Changes to a minibinder against a DUF2867 domain-containing protein

The target is a DUF2867 domain-containing protein from Pseudomonadota.

Target sequence: MNAIQTGELPLESLLRRHKAQGAFTDCYFIDVPGAIGHARYVEAFYTSAVFKVERFILRWLARKPSSDRQARELAAGRRDRFAAWTVEARATDQLLMCDFMNRTRSWLMSVELPQTGGATGTRLYFGSAVVPHQVSASGEGRLNWLFRSLMGFHEAYSKVLLWAAVARLKAIPHTPGDLA

Starting binder, 68 residues: MSRRRKRFRLALAVLGGFLMHMGFSPEEAERVASKVRDAYEKGASEDEIIRVAIEAVKELFREARRRR

Computed backbone of the complex, before any changes:
């Protein structure tokens, strides 16, 4: 498995509107072999082992249950609420979700990589936006230090989520008729 | 480092990242993390640490519901 990389948001990212409004954003990506449809990536993300831990917490501690069927419905464009997330925007290759407190965004995107030697690849993106608080950019020193410390945990969690989605893709059976 | 300490550090990082991911402020996430860390440092059993974490997270979600 390739290493997860940190990068800038693509120009076409639905998350850019939040960055333009001053939100803190991050963007992680990994290139995988084969043509991965966006719906399959969305399903893998929300049914991965790591995301299922989040779903367990949300089910029992926040009273926001979710199921794998609902994740497939979300991926297919037939559901706009999933766990503690609500769809804010969609495109053919992107999904932008808003948390139940309207403070963060979660963003998925899939991009077909240019063919080299006839091999198809896909770049899978995961990113977040955090809407800024009313505290100044420098803030008080203690609050700024606390924010930076906890954003390190957020980065680790985000990379683990993306890694788990890629692992889940390997476990999801191909549709009949998909031949090497 | 012991397996218990490694599991604790990973679980705390995941918990903090999850709370920030869900839109809780750094102050809110640190409130939960500090309660859990304090229990661990006082030698609490894994069961007690889990109970502390569950109660702290429940309280955060309860507070978020009240603000709606």
């Amino acid at each position: 498995m390739n290493a997860i990389q940190t990068g800038e948001l693509p120009l076409e990212s639905l998350l850019r509107r939040h960055k333009a409004q001053g939100a803190f954003t991050d963007c992680y990506f990994i290139d995988v072999p084969g043509a991965i449809g966006h719906a399959r990536y969305v399903e893998a993300f929300y049914t991965s082992a790591v995301f299922k831990v989040e779903r367990f917490i949300l089910r029992w501690l926040a009273r926001k249950p979710s199921s794998d069927r609902q994740a497939r419905e979300l991926a297919a464009g037939r559901r706009d609420r999933f766990a503690a997330w609500t769809v804010e925007a969609r495109a053919t290759d992107q999904l932008l979700m808003c948390d139940f407190m309207n403070r963060t965004r979660s963003w998925l995107m899939s991009v077909e990589l240019p063919q080299t030697g006839g091999a198809t690849g896909t770049r899978l993106y995961f990113g977040s936006a955090v809407v800024p608080h009313q505290v100044s950019a420098s803030g008080e020193g203690r609050l700024n230090w606390l924010f930076r410390s906890l954003m390190g945990f957020h980065e680790a969690y985000s990379k683990v989520l993306l890694w788990a989605a890629v692992a889940r893709l390997k476990a999801i059976p191909h549709t009949p008729g998909d031949l090497a | 480092m012991s397996r218990r300490r490694k599991r604790f550090r990973l679980a705390l990082a995941v918990l903090g990242g999850f709370l920030m991911h869900m839109g809780f402020s750094p102050e809110e996430a640190e409130r939960v993390a500090s309660k859990v860390r304090d229990a661990y440092e006082k030698g609490a059993s894994e069961d007690e640490i889990i109970r502390v974490a569950i109660e702290a997270v429940k309280e955060l979600f309860r507070e978020a519901r009240r603000r709606r």

All structures and outcomes here come from a computational model and remain unverified by experiment.

1. The first candidate changes the binder's Val14 to Leu in helix 1 and Ala29 to Thr in helix 2. Val14 has no consistent target contact, and Ala29 just grazes the target's Leu150. The predicted hold on the target is much firmer, and this candidate becomes the parent for further changes. Leu14 reaches target Tyr157, and Thr29 settles against Leu150. Both larger side chains probably bury more nonpolar surface, though their contributions cannot be separated.

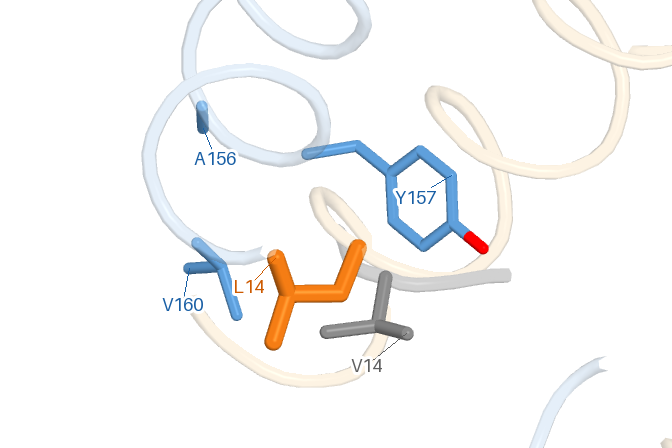
Val14 to Leu beside target Ala156, Tyr157 and Val160, with the old side chain gray, the new one orange and target residues blue. Here and below, any dashes link polar atoms that lie close in one sampled model; the text follows the consensus of the predictions, so the two can differ.

2. Next come Met22 to Lys, Glu30 to Tyr, Lys58 to Ile and Arg65 to His. Met22 lies against the target's Leu58, Trp85 and Phe100, Glu30 against its Leu146 and Lys58 against its Leu61, while Arg65 is near the like-charged target Arg63. The modelled grip loosens greatly, and the parent stays. Lys22 forms a salt bridge with target Glu54 but leaves both aromatic rings. Tyr30 and Ile58 keep their partners, and His65 meets target Ala62. Placing a charge in a largely hydrophobic site may cost more than the bridge returns.

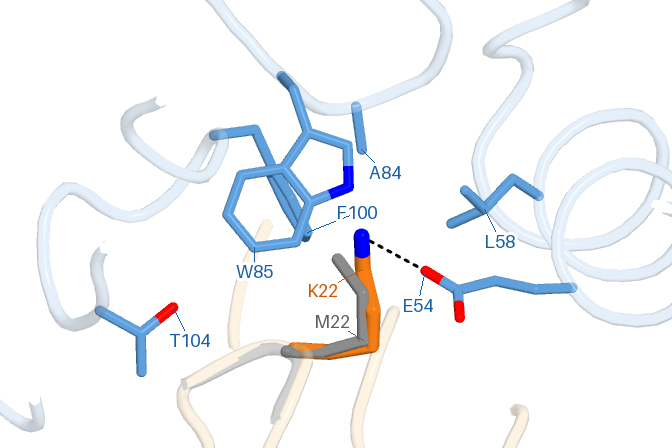
Met22 to Lys among target Glu54, Leu58, Trp85 and Phe100.

3. This candidate takes Pro26 to Ser, Glu27 to Asp and Val57 to Pro. Pro26 rests on the target's Leu146 and Phe147, Glu27 has no stable partner, and Val57 touches target Leu61. In silico, the changes lower affinity sharply and are dropped. Ser26 loses the proline's contacts, Asp27 only skims target Ser138 and Leu143, and Pro57 hardly reaches Leu61. Lost hydrophobic contact and a proline disrupting helix 3 are both plausible causes.

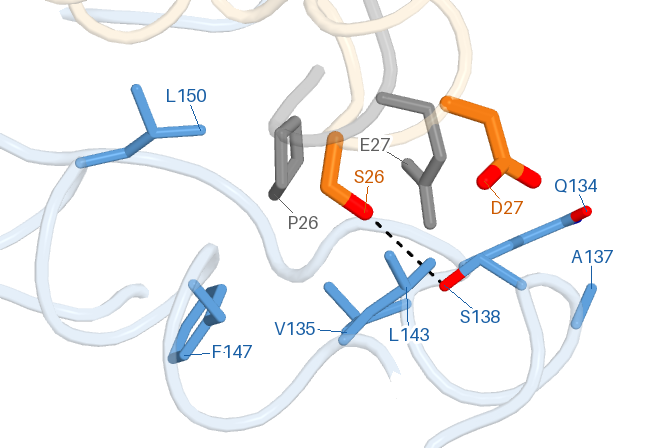
Pro26 to Ser and Glu27 to Asp near target Ser138, Leu143 and Phe147.

4. Here the changes are Met20 to Ser, Phe24 to Thr, Lys58 to Arg and Ala64 to Ser. On the target, Met20 contacts Phe147, Leu150 and His154, Phe24 contacts Met101, Lys58 contacts Leu61, and Ala64 contacts Phe100 and Met101. The candidate is predicted to bind far more loosely and is set aside. Ser20 gives up Phe147, Thr24 leaves Met101, Arg58 only brushes Trp60 and Leu61, and Ser64 loses Phe100. Together, the more polar residues seem to cover this greasy surface poorly.

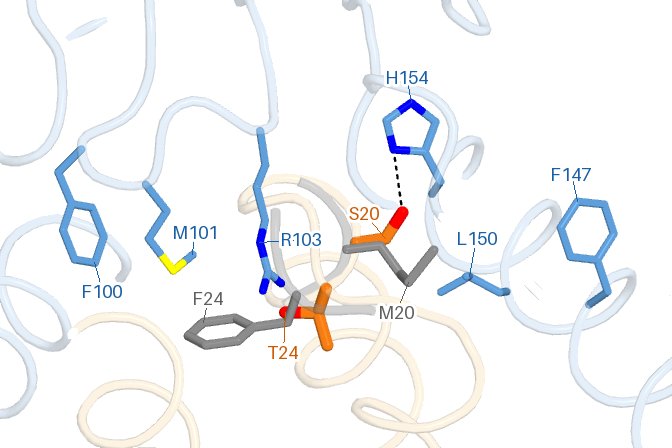
Met20 to Ser and Phe24 to Thr with target Met101, Arg103, Phe147, Leu150 and His154.

5. Phe18 to Tyr and Phe61 to Tyr come with Glu28 to Lys and Arg65 to Asp. Phe18 sits against the target's Glu54, Ile57 and Tyr157, and Phe61 against its Leu58, Leu61, Ala62 and Phe100. Glu28 pairs with target Arg103, and Arg65 lies near target Arg63. The model shows a large loss in affinity, so the parent stands. Tyr18 loses Tyr157, Tyr61 loses Leu61, and Lys28 breaks the pairing with Arg103. Asp65 gains a salt bridge to target Lys64, apparently too little to offset the other changes.

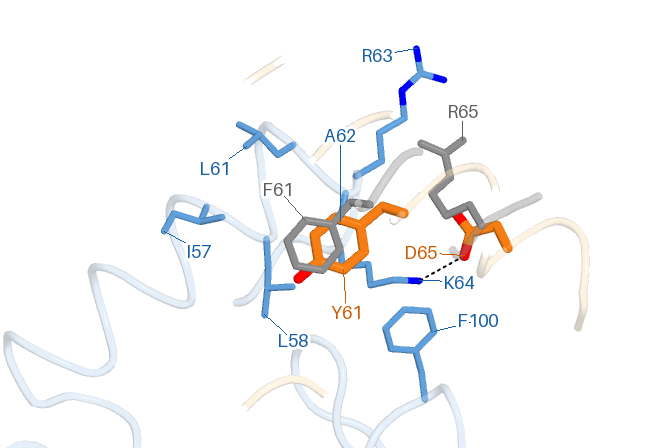
Phe61 to Tyr and Arg65 to Asp beside target Leu58, Leu61, Ala62, Arg63, Lys64 and Phe100.

6. The changes are now Gly16 to Asp, Gly23 to Glu and Glu28 to Arg. Gly16 grazes the target's Phe153, the backbone of loop residue Gly23 hydrogen-bonds to target Arg103, and Glu28 forms a salt bridge with that arginine. The complex is expected to weaken greatly, and nothing is kept. The model cannot place this binder reliably, so its contacts are unknown. The glycine sites may lack room for side chains, and Arg28 would face a like charge.

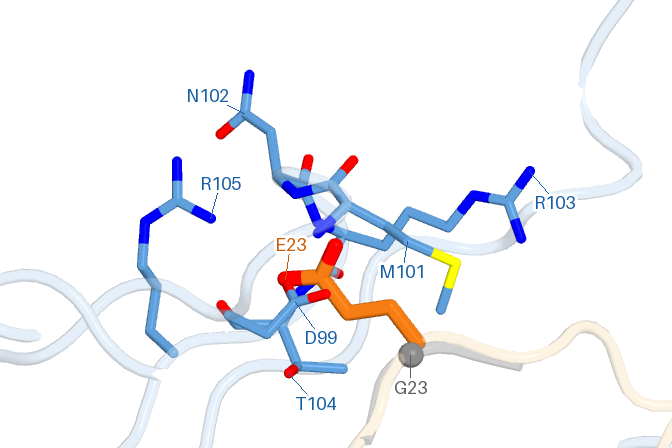
Gly23 to Glu near target Asp99, Met101, Arg103 and Thr104, with the candidate superimposed on the parent's pose.

7. This candidate combines Met22 to Ala, Arg65 to Asp and Arg68 to Gln. Met22 contacts the target's Leu58, Trp85 and Phe100, while Arg65 and Arg68 sit near its positively charged Arg63 and Lys64, respectively. Against the parent, the computed hold is much firmer, and this becomes the new parent. Asp65 pairs with Lys64, and Gln68 lightly touches Phe100 and Met101. Ala22 makes only glancing contacts, but binder Phe18 now reaches target Leu58 and binder His21 reaches target Leu161. Relieved repulsion and better seating of helix 1 may both help, although Asp65 made the same bridge without rescuing candidate 5.

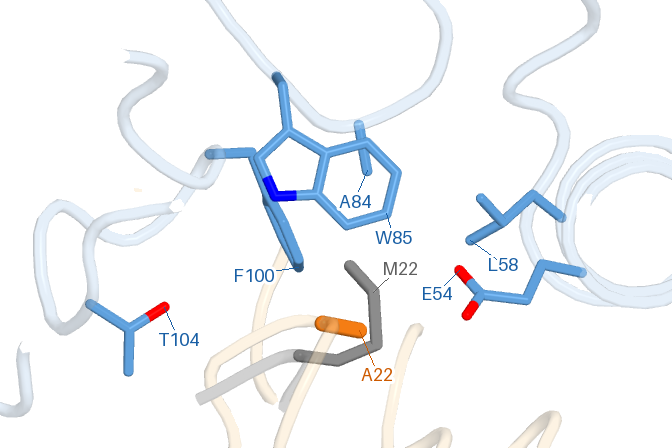
Met22 to Ala among target Glu54, Leu58, Trp85 and Phe100.

8. The binder is altered by Phe18 to Tyr and Phe61 to Met. Phe18 lies among the target's Glu54, Ile57, Leu58 and Tyr157, and Phe61 against its Leu58, Ala62 and Phe100. The predicted grip is greatly loosened, and the parent is retained. No trustworthy binding arrangement emerges. As in candidate 5, both phenylalanines are replaced together, so the burden could be the added hydroxyl at 18, the altered shape at 61, or both.

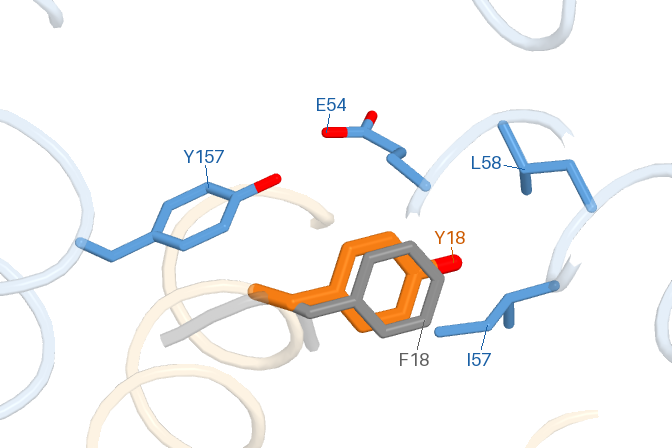
Phe18 to Tyr with target Glu54, Ile57, Leu58 and Tyr157.

9. Glu27 to Arg is paired with Phe61 to Leu. Glu27 skims the target's Leu143 and Leu146, and Phe61 contacts its Leu58, Ala62 and Phe100. In silico, affinity falls steeply, and the pair is discarded. Arg27 finds no lasting partner. The new leucine touches target Leu61 and Ala62 but misses Leu58 and Phe100, and binder Asp65 loses its salt bridge. Leucine may be too small to stand in for the ring, despite some new contacts along helix 1.

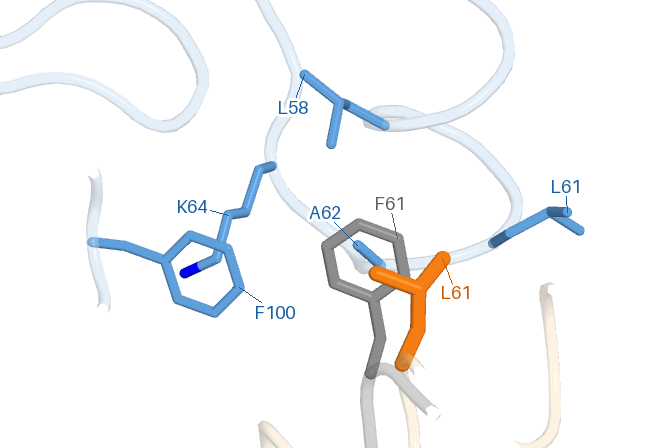
Phe61 to Leu beside target Leu58, Leu61, Ala62, Lys64 and Phe100.

10. Next are Arg3 to Pro, Met20 to Ile and Glu30 to Asn. Arg3 makes no regular target contact, Met20 touches the target's Leu150 and Met151, and Glu30 touches its Leu146. The candidate is predicted to bind about as tightly as the parent, which stays. Pro3 remains off the interface, Ile20 shifts to target His154, and Asn30 keeps Leu146. Position 20 seems to tolerate another hydrophobic residue, and position 30 does not appear to need its charge.

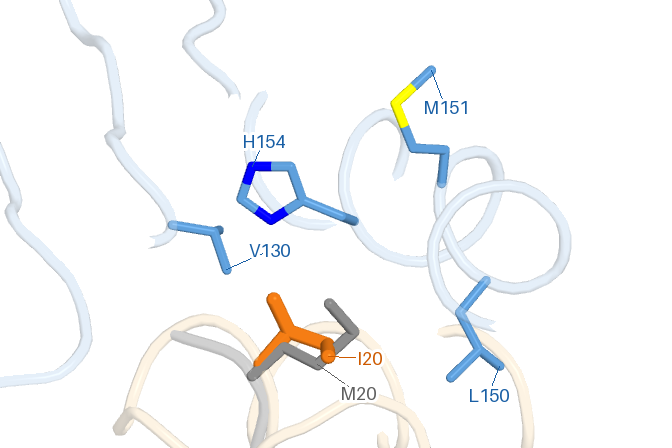
Met20 to Ile near target Val130, Leu150, Met151 and His154.

11. This candidate changes Gly23 to Asn and Ala64 to Val. Gly23 lies in light contact with the target's Asp99, Met101, Arg103 and Thr104, and Ala64 rests against its Phe100 and Met101. The model predicts a large loss in affinity, and the parent is unchanged. The binder's placement is too uncertain to read contacts. Both changes add bulk beside the same target loop, so crowding is plausible, and the binder's own turn may need glycine's flexibility.

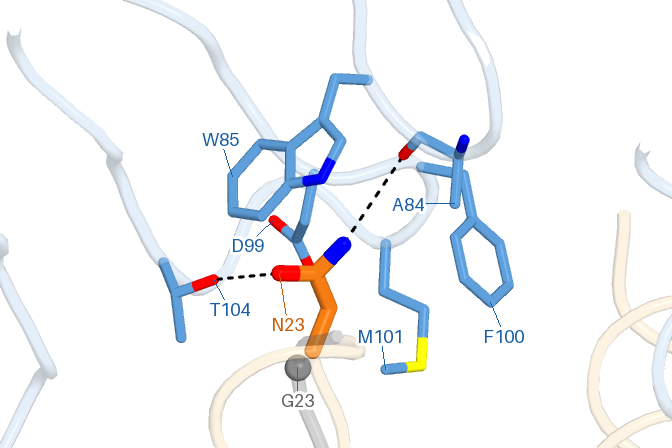
Gly23 to Asn beside target Trp85, Asp99, Phe100, Met101 and Thr104.

12. Phe18 to Arg comes with Arg67 to Glu. Phe18 contacts the target's Glu54, Ile57, Leu58 and Tyr157, and Arg67 is close to the like-charged target Arg103. The changes are expected to weaken the complex severely and are not kept. The model settles on no dependable geometry. Glu67 ought to suit the nearby arginine, so suspicion falls on trading the ring at 18 for a charge among mostly hydrophobic neighbours.

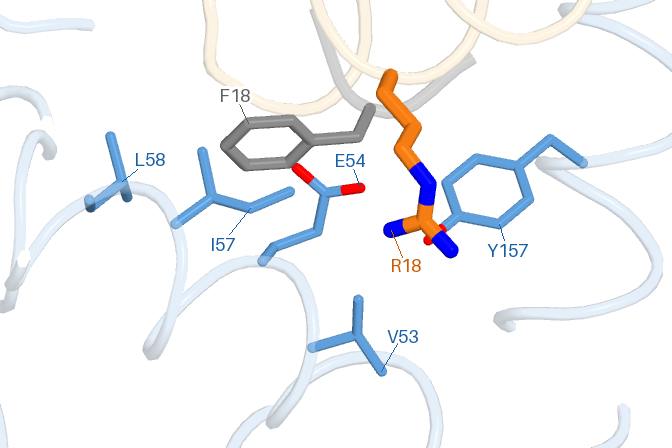
Phe18 to Arg with target Val53, Glu54, Ile57, Leu58 and Tyr157.

13. Here Phe8 to His, Ala33 to Leu, Lys35 to Glu and Ile54 to Ala are made together. Of the old residues, only Ile54 holds a target contact, with Leu61. The predicted hold is firmer than the parent's, and the candidate takes its place. Leu33 reaches from helix 2 to target Phe153, Ala54 still touches Leu61, and His8 and Glu35 stay clear of the target. The added hydrophobic contact at 33 is the most visible explanation, though it is not isolated, and binder Leu14 loses target Tyr157.

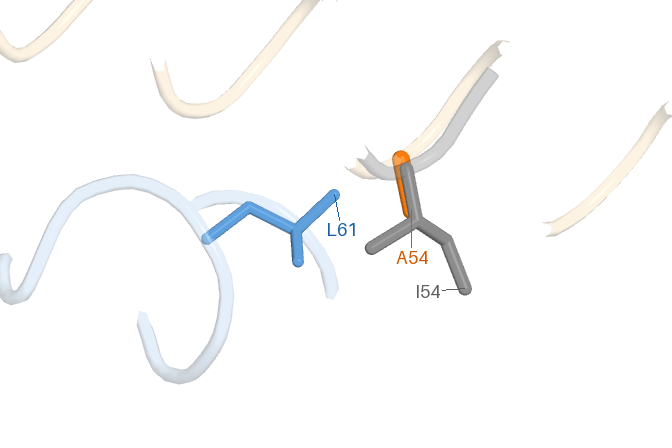
Ile54 to Ala beside target Leu61.

14. The binder now receives Leu12 to Lys and Phe24 to Asp. Leu12 brushes the target's Phe153, and Phe24 lies against its Phe100 and Met101. The modelled grip becomes far looser, so the parent stays. No reliable docking is found. Both changes put charges beside nonpolar target residues, and losing the more engaged Phe24 probably matters more, consistent with candidate 4.

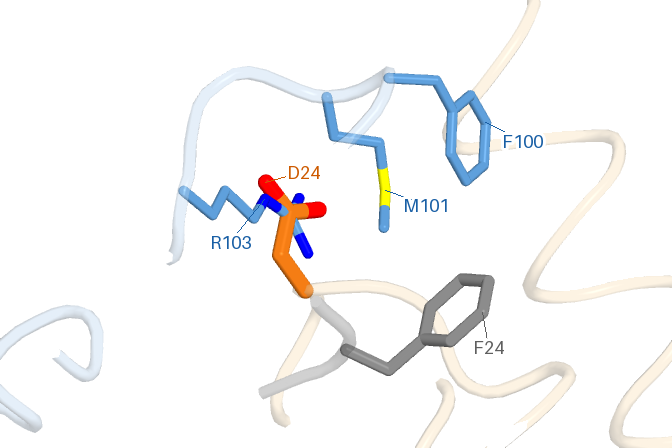
Phe24 to Asp near target Phe100, Met101 and Arg103, with the candidate superimposed on the parent's pose.

15. Leu12 to Thr is combined with Phe61 to Leu. Leu12 grazes the target's Phe153, and Phe61 contacts its Leu58, Ala62 and Phe100. In silico, affinity drops, and the changes are not adopted. Thr12 makes fuller contact with Phe153. The new leucine reaches target Leu61, Ala62 and Phe100 but again misses Leu58, which binder Phe18 also loses. The fall is smaller than in candidate 9, yet both suggest that phenylalanine fills this site better.

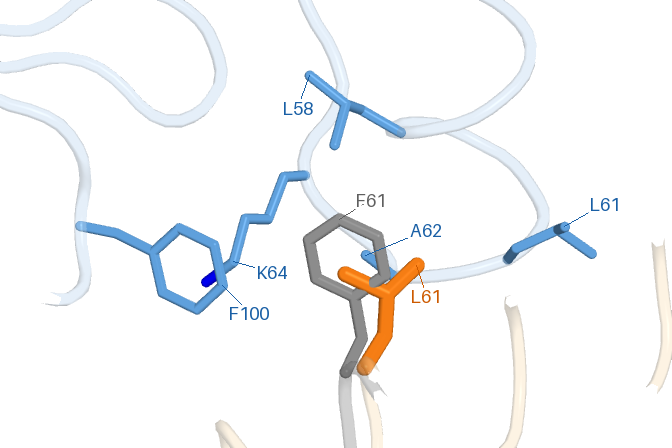
Phe61 to Leu with target Leu58, Leu61, Ala62, Lys64 and Phe100.

16. This candidate carries Ala13 to Arg, Gly17 to Tyr, Glu30 to Asn and Arg67 to Lys. On the target, Ala13 touches Phe153, Gly17 skims Phe153, His154 and Tyr157, Glu30 touches Leu146, and Arg67 is near Arg103. Binding is predicted to be looser, and the parent remains. Arg13 and Asn30 keep their partners, Lys67 has none, and Tyr17 presses on the residues that glycine skimmed. However, binder Phe18, His21 and Thr29 lose target Tyr157, Leu161 and Leu150, respectively. The added bulk may wedge the surfaces apart.

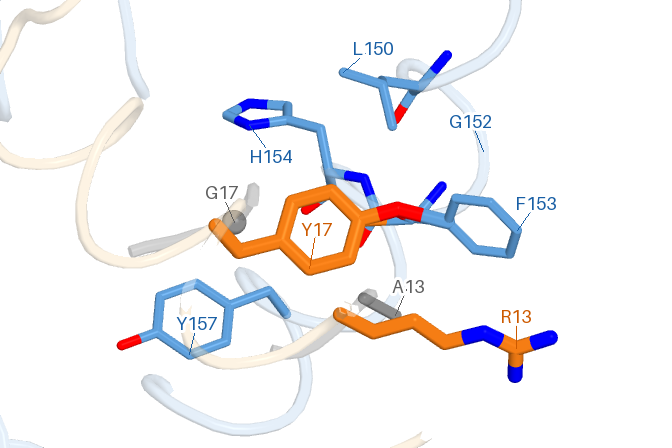
Gly17 to Tyr and Ala13 to Arg beside target Leu150, Phe153, His154 and Tyr157.

17. The changes here are Phe24 to Trp, Glu27 to Gln, Glu28 to Pro and Lys58 to Asp. Phe24 contacts the target's Phe100 and Met101, Glu27 its Leu143 and Lys58 its Leu61, while Glu28 pairs with its Arg103. The computed loss in affinity is large, and the parent is kept. The model gives no credible placement. Pro28 cannot form the salt bridge and may distort helix 2, while tryptophan may be too large at 24.

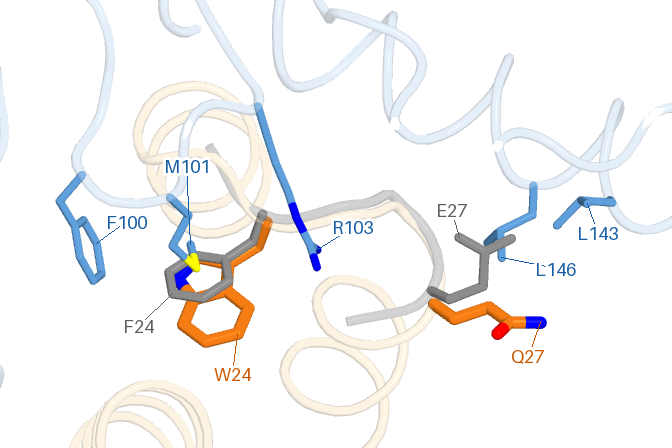
Phe24 to Trp and Glu27 to Gln near target Phe100, Met101, Arg103, Leu143 and Leu146.

The best design is candidate 13, which also carries the changes from candidates 1 and 7. Its interface is modelled with confidence, and its predicted binding is far stronger than the starting binder's.

Final sequence: MSRRRKRHRLALALLGGFLMHAGFSPEETERVLSEVRDAYEKGASEDEIIRVAAEAVKELFREADRRQ

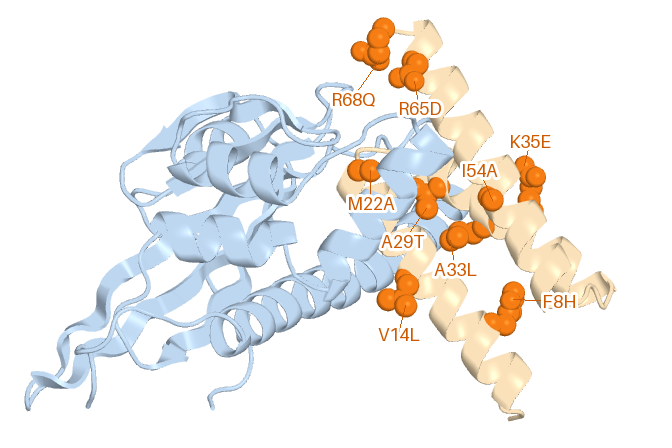
The whole final complex, with the target pale blue, the binder pale orange and side chains that differ from the start shown as orange spheres.

The predictions favor broad hydrophobic coverage of this target, with the caution that every candidate changed several residues at once. Phenylalanine is preferred at binder position 18, against target Ile57, Leu58 and Tyr157; at 24, against Phe100 and Met101; and at 61, against Leu58, Ala62 and Phe100. Binder His21 hydrogen-bonds to target Glu54 and contacts Trp85, Tyr157 and Leu161. The target helix bearing Leu146, Phe147, Leu150 and Phe153 is well served by binder Pro26, Thr29 and Leu33, with Met or Ile at 20.

Where the surfaces come close, the predictions favor small binder residues: Gly at 16, 17 and 23, and Ala at 13, 22 and 64. They also favor acids facing the target's basic residues, with Glu28 at Arg103 and Asp65 at Lys64, and a neutral residue at 68. They argue against replacing the phenylalanines, putting charges into hydrophobic sites, crowding the target loop around Met101, adding prolines at 28 or 57, and placing a positive charge at 28.